# Nanobody replacements against a DUF2934 domain-containing protein

The target is a DUF2934 domain-containing protein from Paracoccus yeei.

Target sequence: MAAVPALAEVETPIAALYGEWEKATRAVELAMAEGKFDDDEFDVIVGAQTDIEDQISRMKPMNLRDLAMKLYARASAGKCDLPPSQYCPGLWDEARELISA

Starting nanobody, the first parent sequence: QVQLQESGGGLVQSGGSLRLSCAASRNDVIFRYMGWYRQAPGNQRELVASILSNGQINYVDSVKGRFTISRDIAENTVYLQMNSLNPEDTAVYYCKGLLHVDGVDRAYWGKGTQVTVSS

The predicted pose of the binder on its target:
Amino acid sequence: MAAVPALAEVETPIAALYGEWEKATRAVELAMAEGKFDDDEFDVIVGAQTDIEDQISRMKPMNLRDLAMKLYARASAGKCDLPPSQYCPGLWDEARELISA
Amino acid sequence: QVQLQESGGGLVQSGGSLRLSCAASRNDVIFRYMGWYRQAPGNQRELVASILSNGQINYVDSVKGRFTISRDIAENTVYLQMNSLNPEDTAVYYCKGLLHVDGVDRAYWGKGTQVTVSS
């Protein structure tokens, strides 16, 4: 039996945006640590992160990993807390559909 | 229209504590973040603490370990617990919420609440 090469992961649109979300999250953390910006600068930096979260929230997860990323981006700072339904409408229906697939 | 209303300011001795509250007039909107800013006389307004819609919390270094921001999602209210206060914390504290509607970010500010820390 020939060695099975590692399967190439097909990066879903949610996974790609999640990577950008991680970078934007770091940018917010750096801005707060530096503390040298006006009100508008912080709004822009936060807006960039939150825009990505909003995009992910409107997307259907293709697999369970996508669902986890969607959930984590929207609620990760709460650790163990689930997002309220108004933050992620339809999330539980999406989860049930993936379970049934 | 959204309005923010602060409460909980006052006069306190150095080393004391205060808890600020900021309630939004609507509980059916989700802010990108809510936060606390402060402005001492003669200074520019500065960010103190923020809580993003995903629950991410950030503080400026000068308040870390002393101040705690938290929220009640159902009541669309944020709090700032301020411990170990010193006279340098004396300022008007403003609540801010950033809302994204129809492709436009709009900042909403409370009227401010005075915090005075005596030595």
């Amino acid at each position: 039996m020939a060695a099975v090469p590692a399967l190439a992961e097909v990066e879903t649109p949610i996974a790609a945006l999640y990577g950008e979300w991680e970078k934007a999250t770091r940018a917010v953390e750096l801005a707060m640590a530096e503390g040298k910006f006006d009100d508008d600068e912080f709004d822009v930096i936060v807006g960039a992160q939150t825009d990505i979260e909003d995009q992910i929230s409107r997307m259907k997860p293709m697999n369970l990993r996508d669902l986890a990323m969607k959930l984590y981006a929207r609620a990760s700072a709460g650790k163990c807390d689930l997002p309220p339904s108004q933050y992620c409408p339809g999330l539980w229906d999406e989860a049930r559909e993936l379970i049934s697939a | 229209q959204v309005q923010l209303q602060e409460s909980g300011g006052g006069l306190v001795q150095s080393g004391g504590s205060l808890r600020l509250s900021c309630a939004a007039s609507r509980n059916d909107v989700i802010f990108r973040y809510m936060g606390w800013y402060r402005q001492a006389p003669g200074n520019q307004r500065e960010l103190v603490a923020s809580i993003l819609s995903n629950g991410q919390i950030n503080y400026v270094d000068s308040v870390k370990g002393r101040f705690t921001i938290s929220r009640d999602i159902a009541e669309n209210t944020v709090y700032l617990q301020m411990n170990s206060l010193n006279p340098e914390d004396t300022a008007v504290y403003y609540c801010k919420g950033l809302l994204h509607v129809d492709g436009v970010d709009r900042a909403y500010w409370g009227k401010g609440t005075q915090v005075t820390v005596s030595s």

All structures and binding effects described here are computed; none has been measured.

## 1. p.Ser53Tyr

The replacement p.Ser53Tyr, in CDR2, is predicted to be harmful. In the parent sequence, Ser53 is a small polar residue that only grazes the target's Thr50, Glu53, Arg74 and Tyr87. Tyr53 reaches further: it lies against the target's Thr50 and Arg74 and hydrogen-bonds to its Asp54. Elsewhere, the binder's Tyr33 stops packing on the target's Asp43. The added contacts look like a gain, so they do not explain the weaker prediction. The parent sequence keeps Ser53.

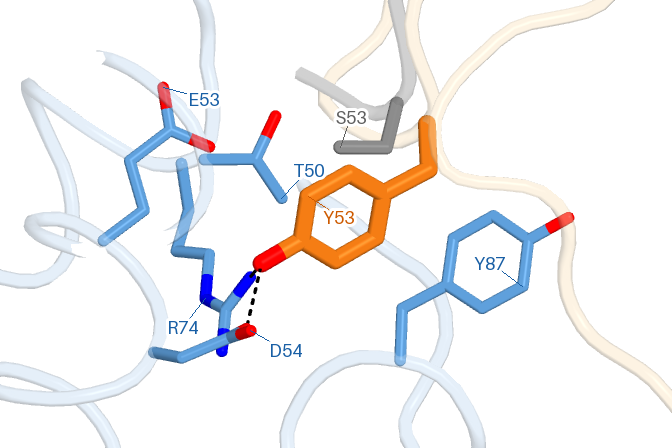
Close-up of p.Ser53Tyr, with the old side chain in gray, the new one in orange and the target's Thr50, Glu53, Asp54, Arg74 and Tyr87 in blue. Here and below, any dashes link polar atoms that lie close in one sampled model; the discussion ignores those that don't recur across predictions.

## 2. p.Asn58Thr + p.Leu98Tyr

With p.Asn58Thr in CDR2 and p.Leu98Tyr in CDR3, the mutant is expected to be a much weaker binder. In the parent sequence, Asn58 packs on the target's Met32 and Leu98 on its Asp43. The model finds no dependable placement for the mutant, so its new contacts cannot be read. Nor can the blame be divided between the two replacements, since they are made together. Neither is carried forward.

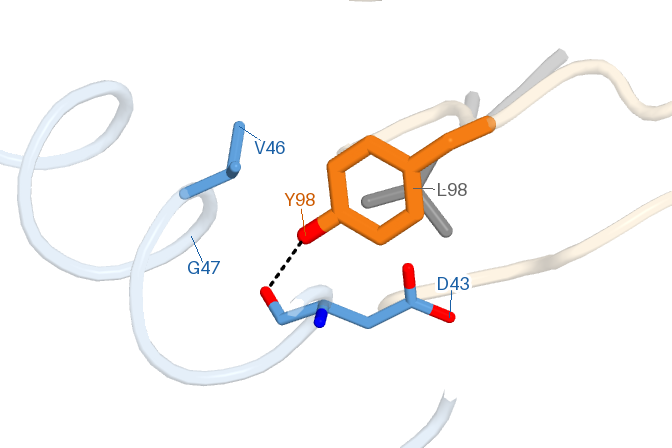
Close-up of p.Leu98Tyr near the target's Asp43, Val46 and Gly47.

## 3. p.Ser53Lys

Position 53 in CDR2 changes again, and p.Ser53Lys is predicted to be advantageous. Where Ser53 merely skims the target's surface, Lys53 forms a salt bridge with the target's Asp54. The binder's Tyr33 no longer packs on the target's Asp43, just as in the Tyr53 mutant, but here the overall prediction improves. A likely reason is charge: lysine is positive and this patch of the target is acidic. Lys53 is carried forward in the new parent sequence.

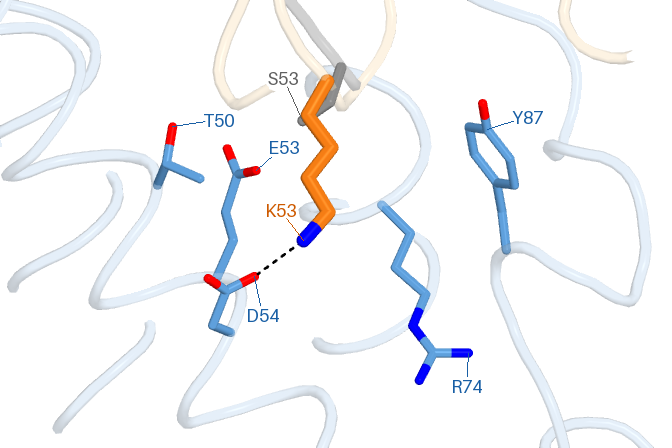
Close-up of p.Ser53Lys with the target's Thr50, Glu53, Asp54, Arg74 and Tyr87.

## 4. p.Arg32Leu + p.Tyr33Val

Replacing two neighbors in CDR1, p.Arg32Leu and p.Tyr33Val, is predicted to be severely damaging. Arg32 of the parent sequence forms a salt bridge with the target's Asp51, hydrogen-bonds to the backbone of its Gly47, and packs on Gly47 and Thr50. Tyr33 packs on the target's Phe42 and Val46 and hydrogen-bonds to its Asp43. The mutant has no reliable modelled pose. Leucine and valine can offer neither the charge nor the hydrogen bonds, which probably contributes, though the two effects cannot be separated. The parent sequence stands.

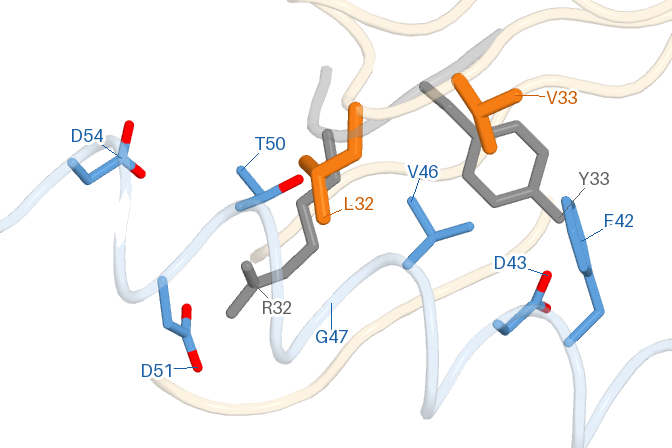
Close-up of p.Arg32Leu and p.Tyr33Val with the target's Phe42, Asp43, Val46, Gly47, Thr50, Asp51 and Asp54.

## 5. p.Gly55Leu

The CDR2 replacement p.Gly55Leu gives a mutant that is expected to be a weaker binder. Gly55, which has no side chain, sits close to the target's Cys80 with hardly any contact. Leu55 does pack on Cys80, so the listed contacts grow while the prediction worsens. Bulk may be the problem where glycine leaves room, but the contacts do not show this directly. Gly55 stays.

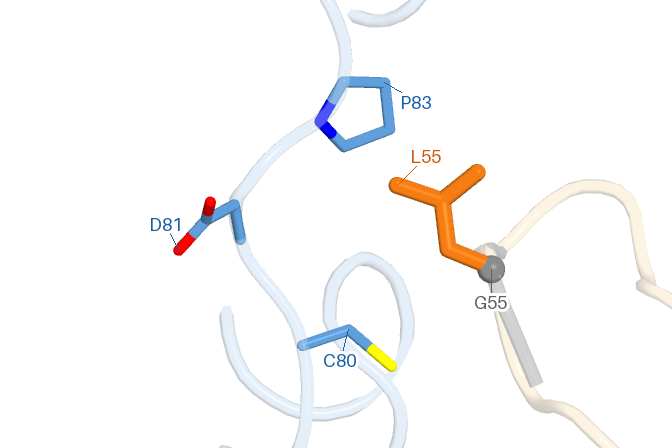
Close-up of p.Gly55Leu with the target's Cys80, Asp81 and Pro83.

## 6. p.Asn54Leu + p.Leu98Ile

For p.Asn54Leu in CDR2 combined with p.Leu98Ile in CDR3, the prediction is strongly harmful. Asn54 is well connected in the parent sequence: it hydrogen-bonds to the target's Glu53 and to the backbone of its Ala73, and it packs on Glu53, Arg74 and Ser76. Leu98 packs on the target's Asp43. No trustworthy pose emerges for the mutant. Leucine cannot replace asparagine's hydrogen bonds, a plausible part of the loss, but the share due to Ile98 is unknown. Both replacements are dropped.

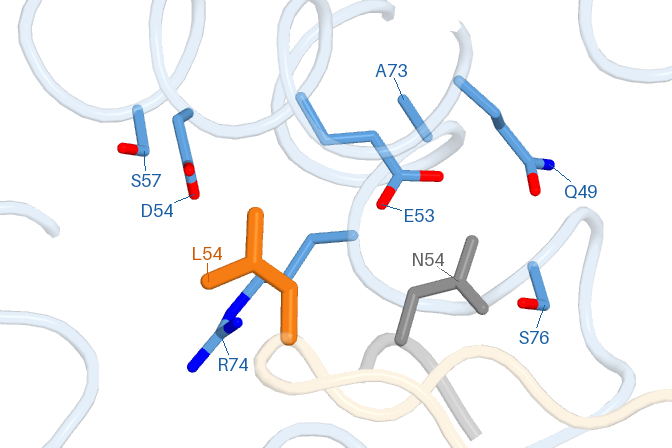
Close-up of p.Asn54Leu with the target's Gln49, Glu53, Asp54, Ser57, Ala73, Arg74 and Ser76.

## 7. p.Lys53Arg + p.His100Pro

Together, p.Lys53Arg in CDR2 and p.His100Pro in CDR3 are predicted to be tolerated, with binding about the same as before. Lys53 has one salt bridge, to the target's Asp54. Arg53 bridges both Glu53 and Asp54 of the target, packs on its Thr50 and hydrogen-bonds to that residue's backbone, but it also comes near the like-charged Arg74. His100 hardly touches the target's Asp51, and Pro100 makes no steady contact.

Around them, the binder's Arg32 trades its hydrogen bond with the Gly47 backbone for one with Thr50, Leu52 gains packing on Val28, and Asn54 loses its hydrogen bond to Glu53. These gains and losses may offset one another. The parent sequence keeps Lys53 and His100.

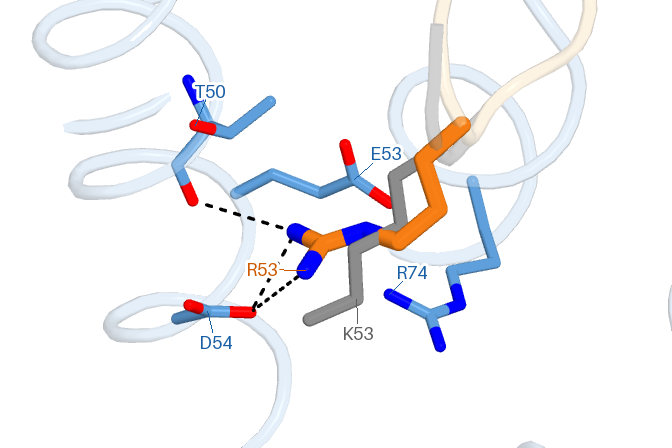
Close-up of p.Lys53Arg with the target's Thr50, Glu53, Asp54 and Arg74.

## 8. p.Ser50Val + p.Asn58Leu

Two polar CDR2 residues become nonpolar in p.Ser50Val + p.Asn58Leu, and the mutant is expected to be a stronger binder. Ser50 packs on the target's Phe42; Val50 packs on both Phe42 and Met32. Asn58 already packs on Met32, and Leu58 continues to do so. Nearby, the binder's Gln56 swaps a hydrogen bond with the target's Gln49 for one with its Glu29.

Nonpolar side chains plausibly suit the nonpolar Met32 and Phe42 better than polar ones do. The pair is tested as a unit, so neither replacement earns the credit alone. Val50 and Leu58 join Lys53 in the new parent sequence.

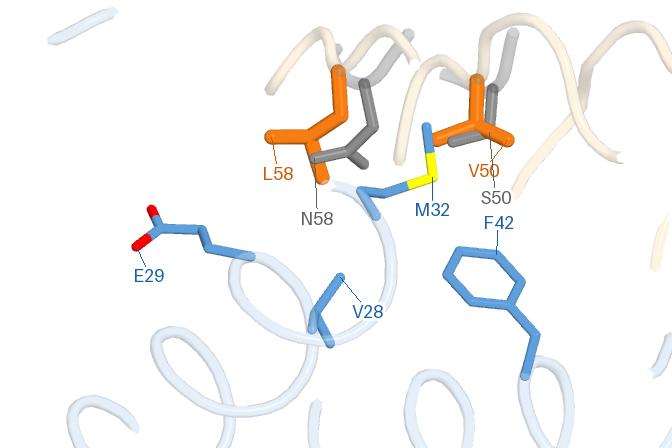
Close-up of p.Ser50Val and p.Asn58Leu with the target's Val28, Glu29, Met32 and Phe42.

## 9. p.Ile30Leu

In CDR1, p.Ile30Leu is predicted to be harmless, leaving binding about level. Ile30 packs on the target's Tyr87, and Leu30 does the same. The binder's Lys53 gains packing on the target's Thr50, while Asn54 loses its hydrogen bond to Glu53. The two side chains are similar in size and both nonpolar, which probably explains the small effect. With no predicted advantage, Leu30 is not adopted.

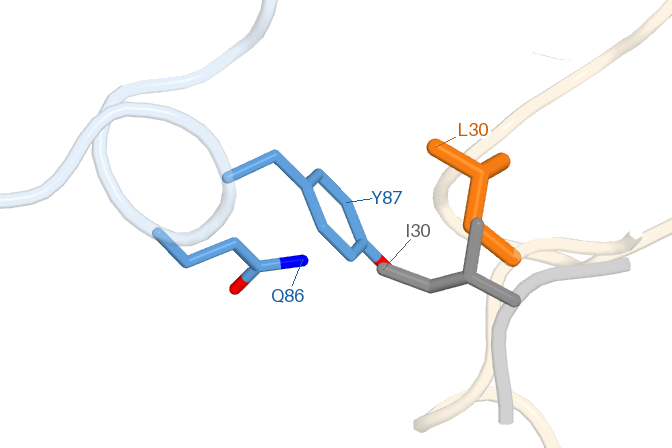
Close-up of p.Ile30Leu with the target's Gln86 and Tyr87.

## 10. p.Arg32Gln + p.Leu98His

The mutant with p.Arg32Gln in CDR1 and p.Leu98His in CDR3 is expected to be a weaker binder. Gln32 retains packing on the target's Thr50 but loses the salt bridge with Asp51 and both contacts with Gly47. His98 keeps Leu98's packing on the target's Asp43 and adds a hydrogen bond to it.

The binder's His100 also gains contact with Asp51, and its Gln56 with Gln49, while Val50 loses its packing on Met32. The missing positive charge at position 32 is a likely factor, although His98 cannot be cleared. The parent sequence is unchanged.

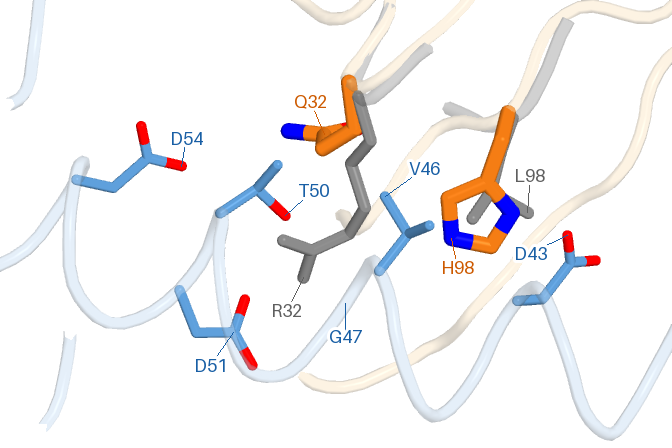
Close-up of p.Arg32Gln and p.Leu98His with the target's Asp43, Val46, Gly47, Thr50, Asp51 and Asp54.

## 11. p.Asn54Arg + p.Tyr59Ile

Another CDR2 pair, p.Asn54Arg + p.Tyr59Ile, is predicted to be damaging. Arg54 forms a salt bridge with the target's Glu53 and still packs on Glu53 and Arg74. It gives up Asn54's hydrogen bond to the Ala73 backbone and its packing on Ser76. Tyr59 and Ile59 alike only brush the target's Met32.

At a distance, the binder's Ile30 loses Tyr87, and Arg32 loses the Gly47 backbone. The lost polar contact with Ala73 may outweigh the new salt bridge, but the pairing leaves this uncertain. Asn54 and Tyr59 remain.

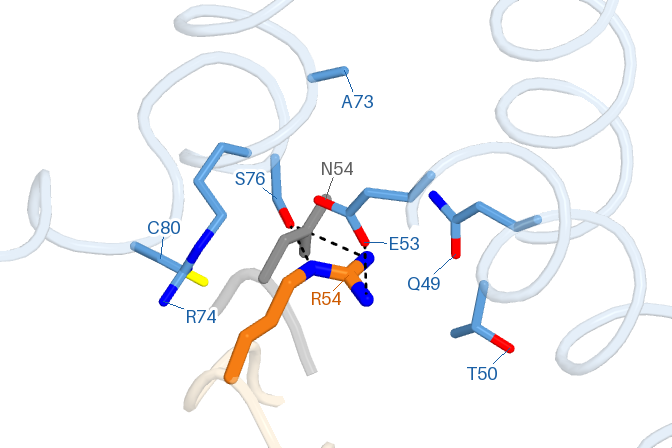
Close-up of p.Asn54Arg with the target's Gln49, Thr50, Glu53, Ala73, Arg74, Ser76 and Cys80.

## 12. p.Ala107Pro

Late in CDR3, p.Ala107Pro is predicted to be tolerated, with essentially no change in binding. Ala107 makes only marginal contact with the target's Asp43, and so does Pro107. A residue that contributes so little at the interface would be expected to matter little when replaced. The parent sequence keeps Ala107.

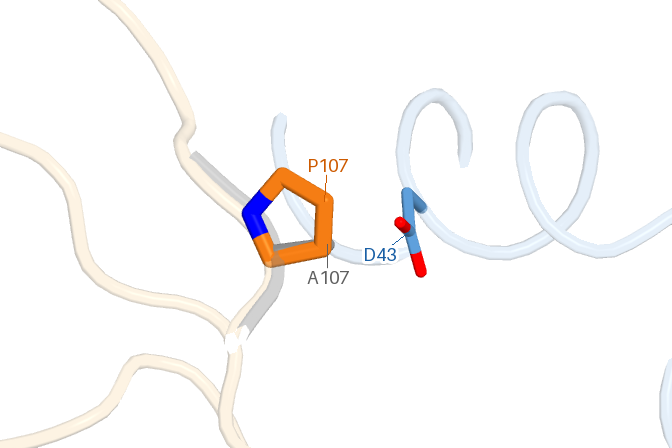
Close-up of p.Ala107Pro with the target's Asp43.

## 13. p.Arg32Leu + p.Asn54Leu

When p.Arg32Leu in CDR1 meets p.Asn54Leu in CDR2, the result is predicted to be harmful. Leu32 packs on the target's Thr50 but has no salt bridge with Asp51 and no hydrogen bond to the Gly47 backbone. Leu54 still packs on the target's Glu53 and Arg74, without either of Asn54's hydrogen bonds. The binder's Gln56 picks up packing on Lys79. Both positions exchange polar or charged contacts for plain packing, a reasonable explanation for the pair but not for either alone. Neither leucine is kept.

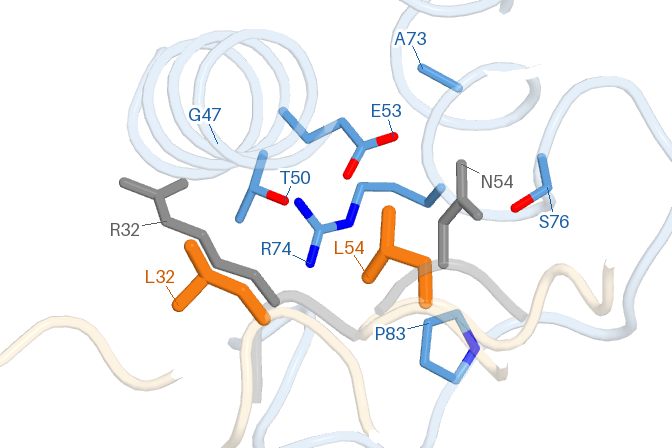
Close-up of p.Arg32Leu and p.Asn54Leu with the target's Gly47, Thr50, Glu53, Ala73, Arg74, Ser76 and Pro83.

## 14. p.Ile30Val + p.Tyr33Trp

CDR1 takes two replacements here, p.Ile30Val and p.Tyr33Trp, and the mutant is expected to be a weaker binder. Val30 still packs on the target's Tyr87. Trp33 still packs on Phe42 and Val46, but the hydrogen bond from Tyr33 to the target's Asp43 is gone.

The binder's Arg32 gains a salt bridge with Asp54 while losing its contacts with Gly47, and Val50 no longer packs on Met32. Losing tyrosine's polar hydroxyl group is a likely contributor, with the role of Val30 unresolved. Ile30 and Tyr33 stay.

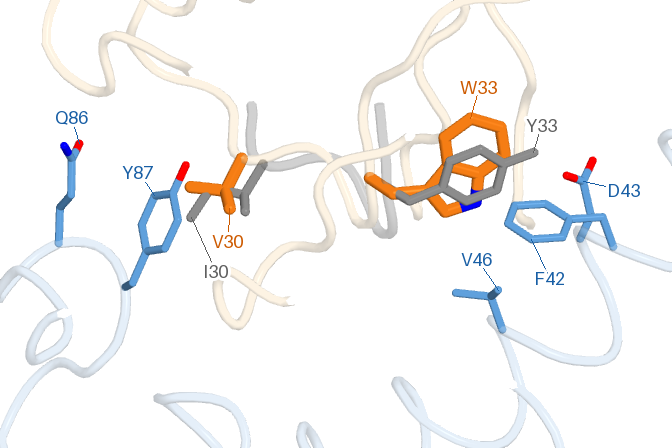
Close-up of p.Ile30Val and p.Tyr33Trp with the target's Phe42, Asp43, Val46, Gln86 and Tyr87.

## 15. p.Gly55Tyr + p.Leu58Val

The CDR2 combination p.Gly55Tyr + p.Leu58Val is predicted to be highly damaging. Tyr55 packs on the target's Cys80, Pro84 and Tyr87, far more contact than Gly55 has. Val58 keeps Leu58's packing on Met32. The binder's Gln56 returns from Glu29 to Gln49, and new hydrogen bonds link Asn54 to Ser76, backbone to backbone, and Arg71 to Tyr87.

So many gains do not account for such a large loss. The bulk of Tyr55 is one suspect, but Val58 changes with it. The parent sequence carries on as it is.

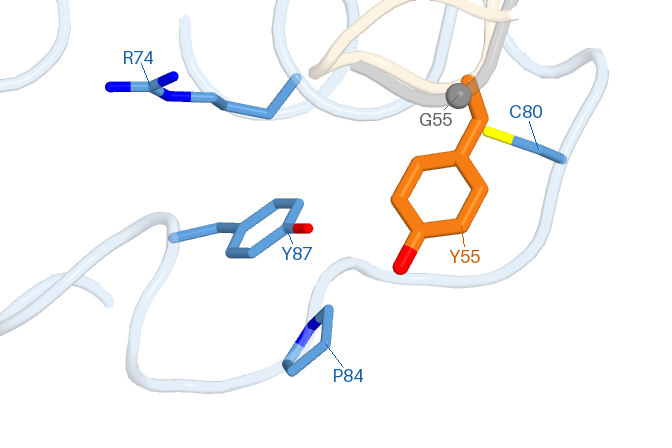
Close-up of p.Gly55Tyr with the target's Arg74, Cys80, Pro84 and Tyr87.

## 16. p.Val50Phe + p.Leu58Pro

Replacing both nonpolar CDR2 residues, as p.Val50Phe + p.Leu58Pro does, is expected to make binding much weaker. Phe50 packs on the target's Phe42 but loses Val50's contact with Met32. Pro58 still packs on Met32, and the binder's Gln56 moves its hydrogen bond from Glu29 to Gln49. Both newcomers are nonpolar, so polarity is not the issue; size or shape may be, though the contacts do not settle it. Val50 and Leu58 are retained.

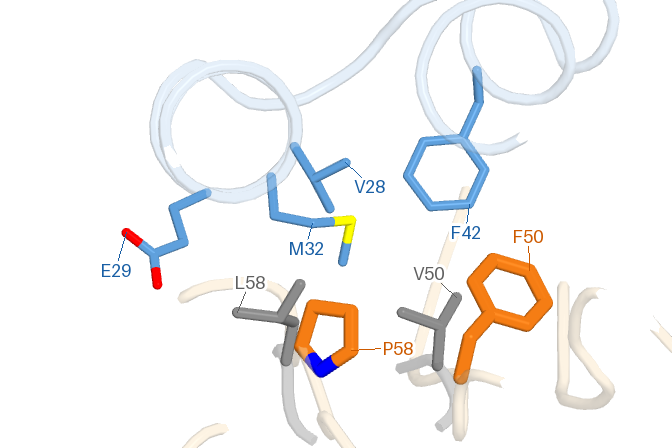
Close-up of p.Val50Phe and p.Leu58Pro with the target's Val28, Glu29, Met32 and Phe42.

## 17. p.Lys96Arg

At the start of CDR3, p.Lys96Arg is predicted to be harmless, with binding about the same. Lys96 forms a salt bridge with the target's Asp43. Arg96 keeps that bridge, adds one to Asp39 and packs on Asp39 as well. Both residues are positively charged, which probably matters more here than the extra contact. Lys96 stays in the parent sequence.

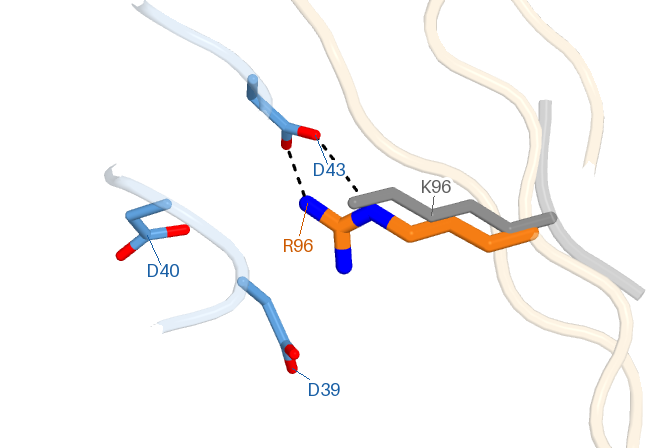
Close-up of p.Lys96Arg with the target's Asp39, Asp40 and Asp43.

## Best design

The best design carries p.Ser50Val + p.Ser53Lys + p.Asn58Leu and is expected to be a far stronger binder than the starting nanobody.

Best sequence: QVQLQESGGGLVQSGGSLRLSCAASRNDVIFRYMGWYRQAPGNQRELVAVILKNGQILYVDSVKGRFTISRDIAENTVYLQMNSLNPEDTAVYYCKGLLHVDGVDRAYWGKGTQVTVSS

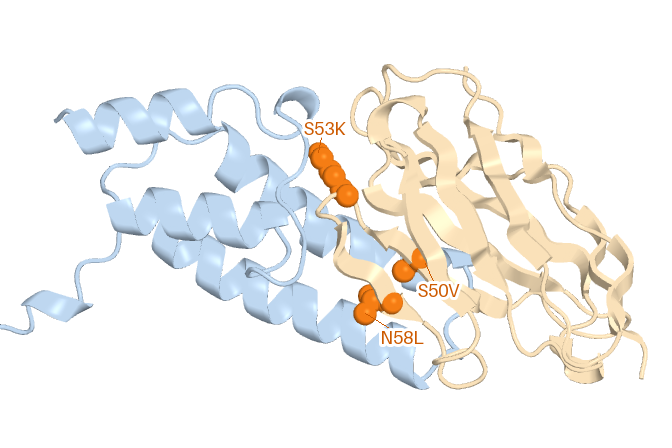
The whole complex, with the target in pale blue, the binder in pale orange and the side chains that differ from the start as orange spheres.

## What this target wants from a binder

The predictions favor a binder that sets positive charge against the target's acidic residues and compact nonpolar side chains against its Met32 and Phe42. At binder position 53, lysine is favored over serine, and arginine looks equivalent, though it is tested only alongside Pro100. Tyrosine there is disfavored despite its contacts. Position 96 accepts lysine or arginine opposite Asp43. Arginine at 32 appears valuable opposite Asp51: each mutant lacking it is predicted to be weaker, but always with a second replacement.

Positions 50 and 58 favor valine and leucine as a pair; phenylalanine with proline is strongly disfavored. Tyr33 seems to need both its ring and its hydroxyl group, and Asn54 its small polar side chain, although every test of either comes in a pair. The same doubt covers Leu98, where no substitute improves the prediction. Position 30 needs a nonpolar side chain against Tyr87, and leucine serves about as well as isoleucine.

The clearest thing to avoid is bulk at Gly55: leucine alone is predicted to be harmful, and tyrosine, with Val58, much more so. More contact is not by itself better. Position 107, at the margin, offers little to gain from proline.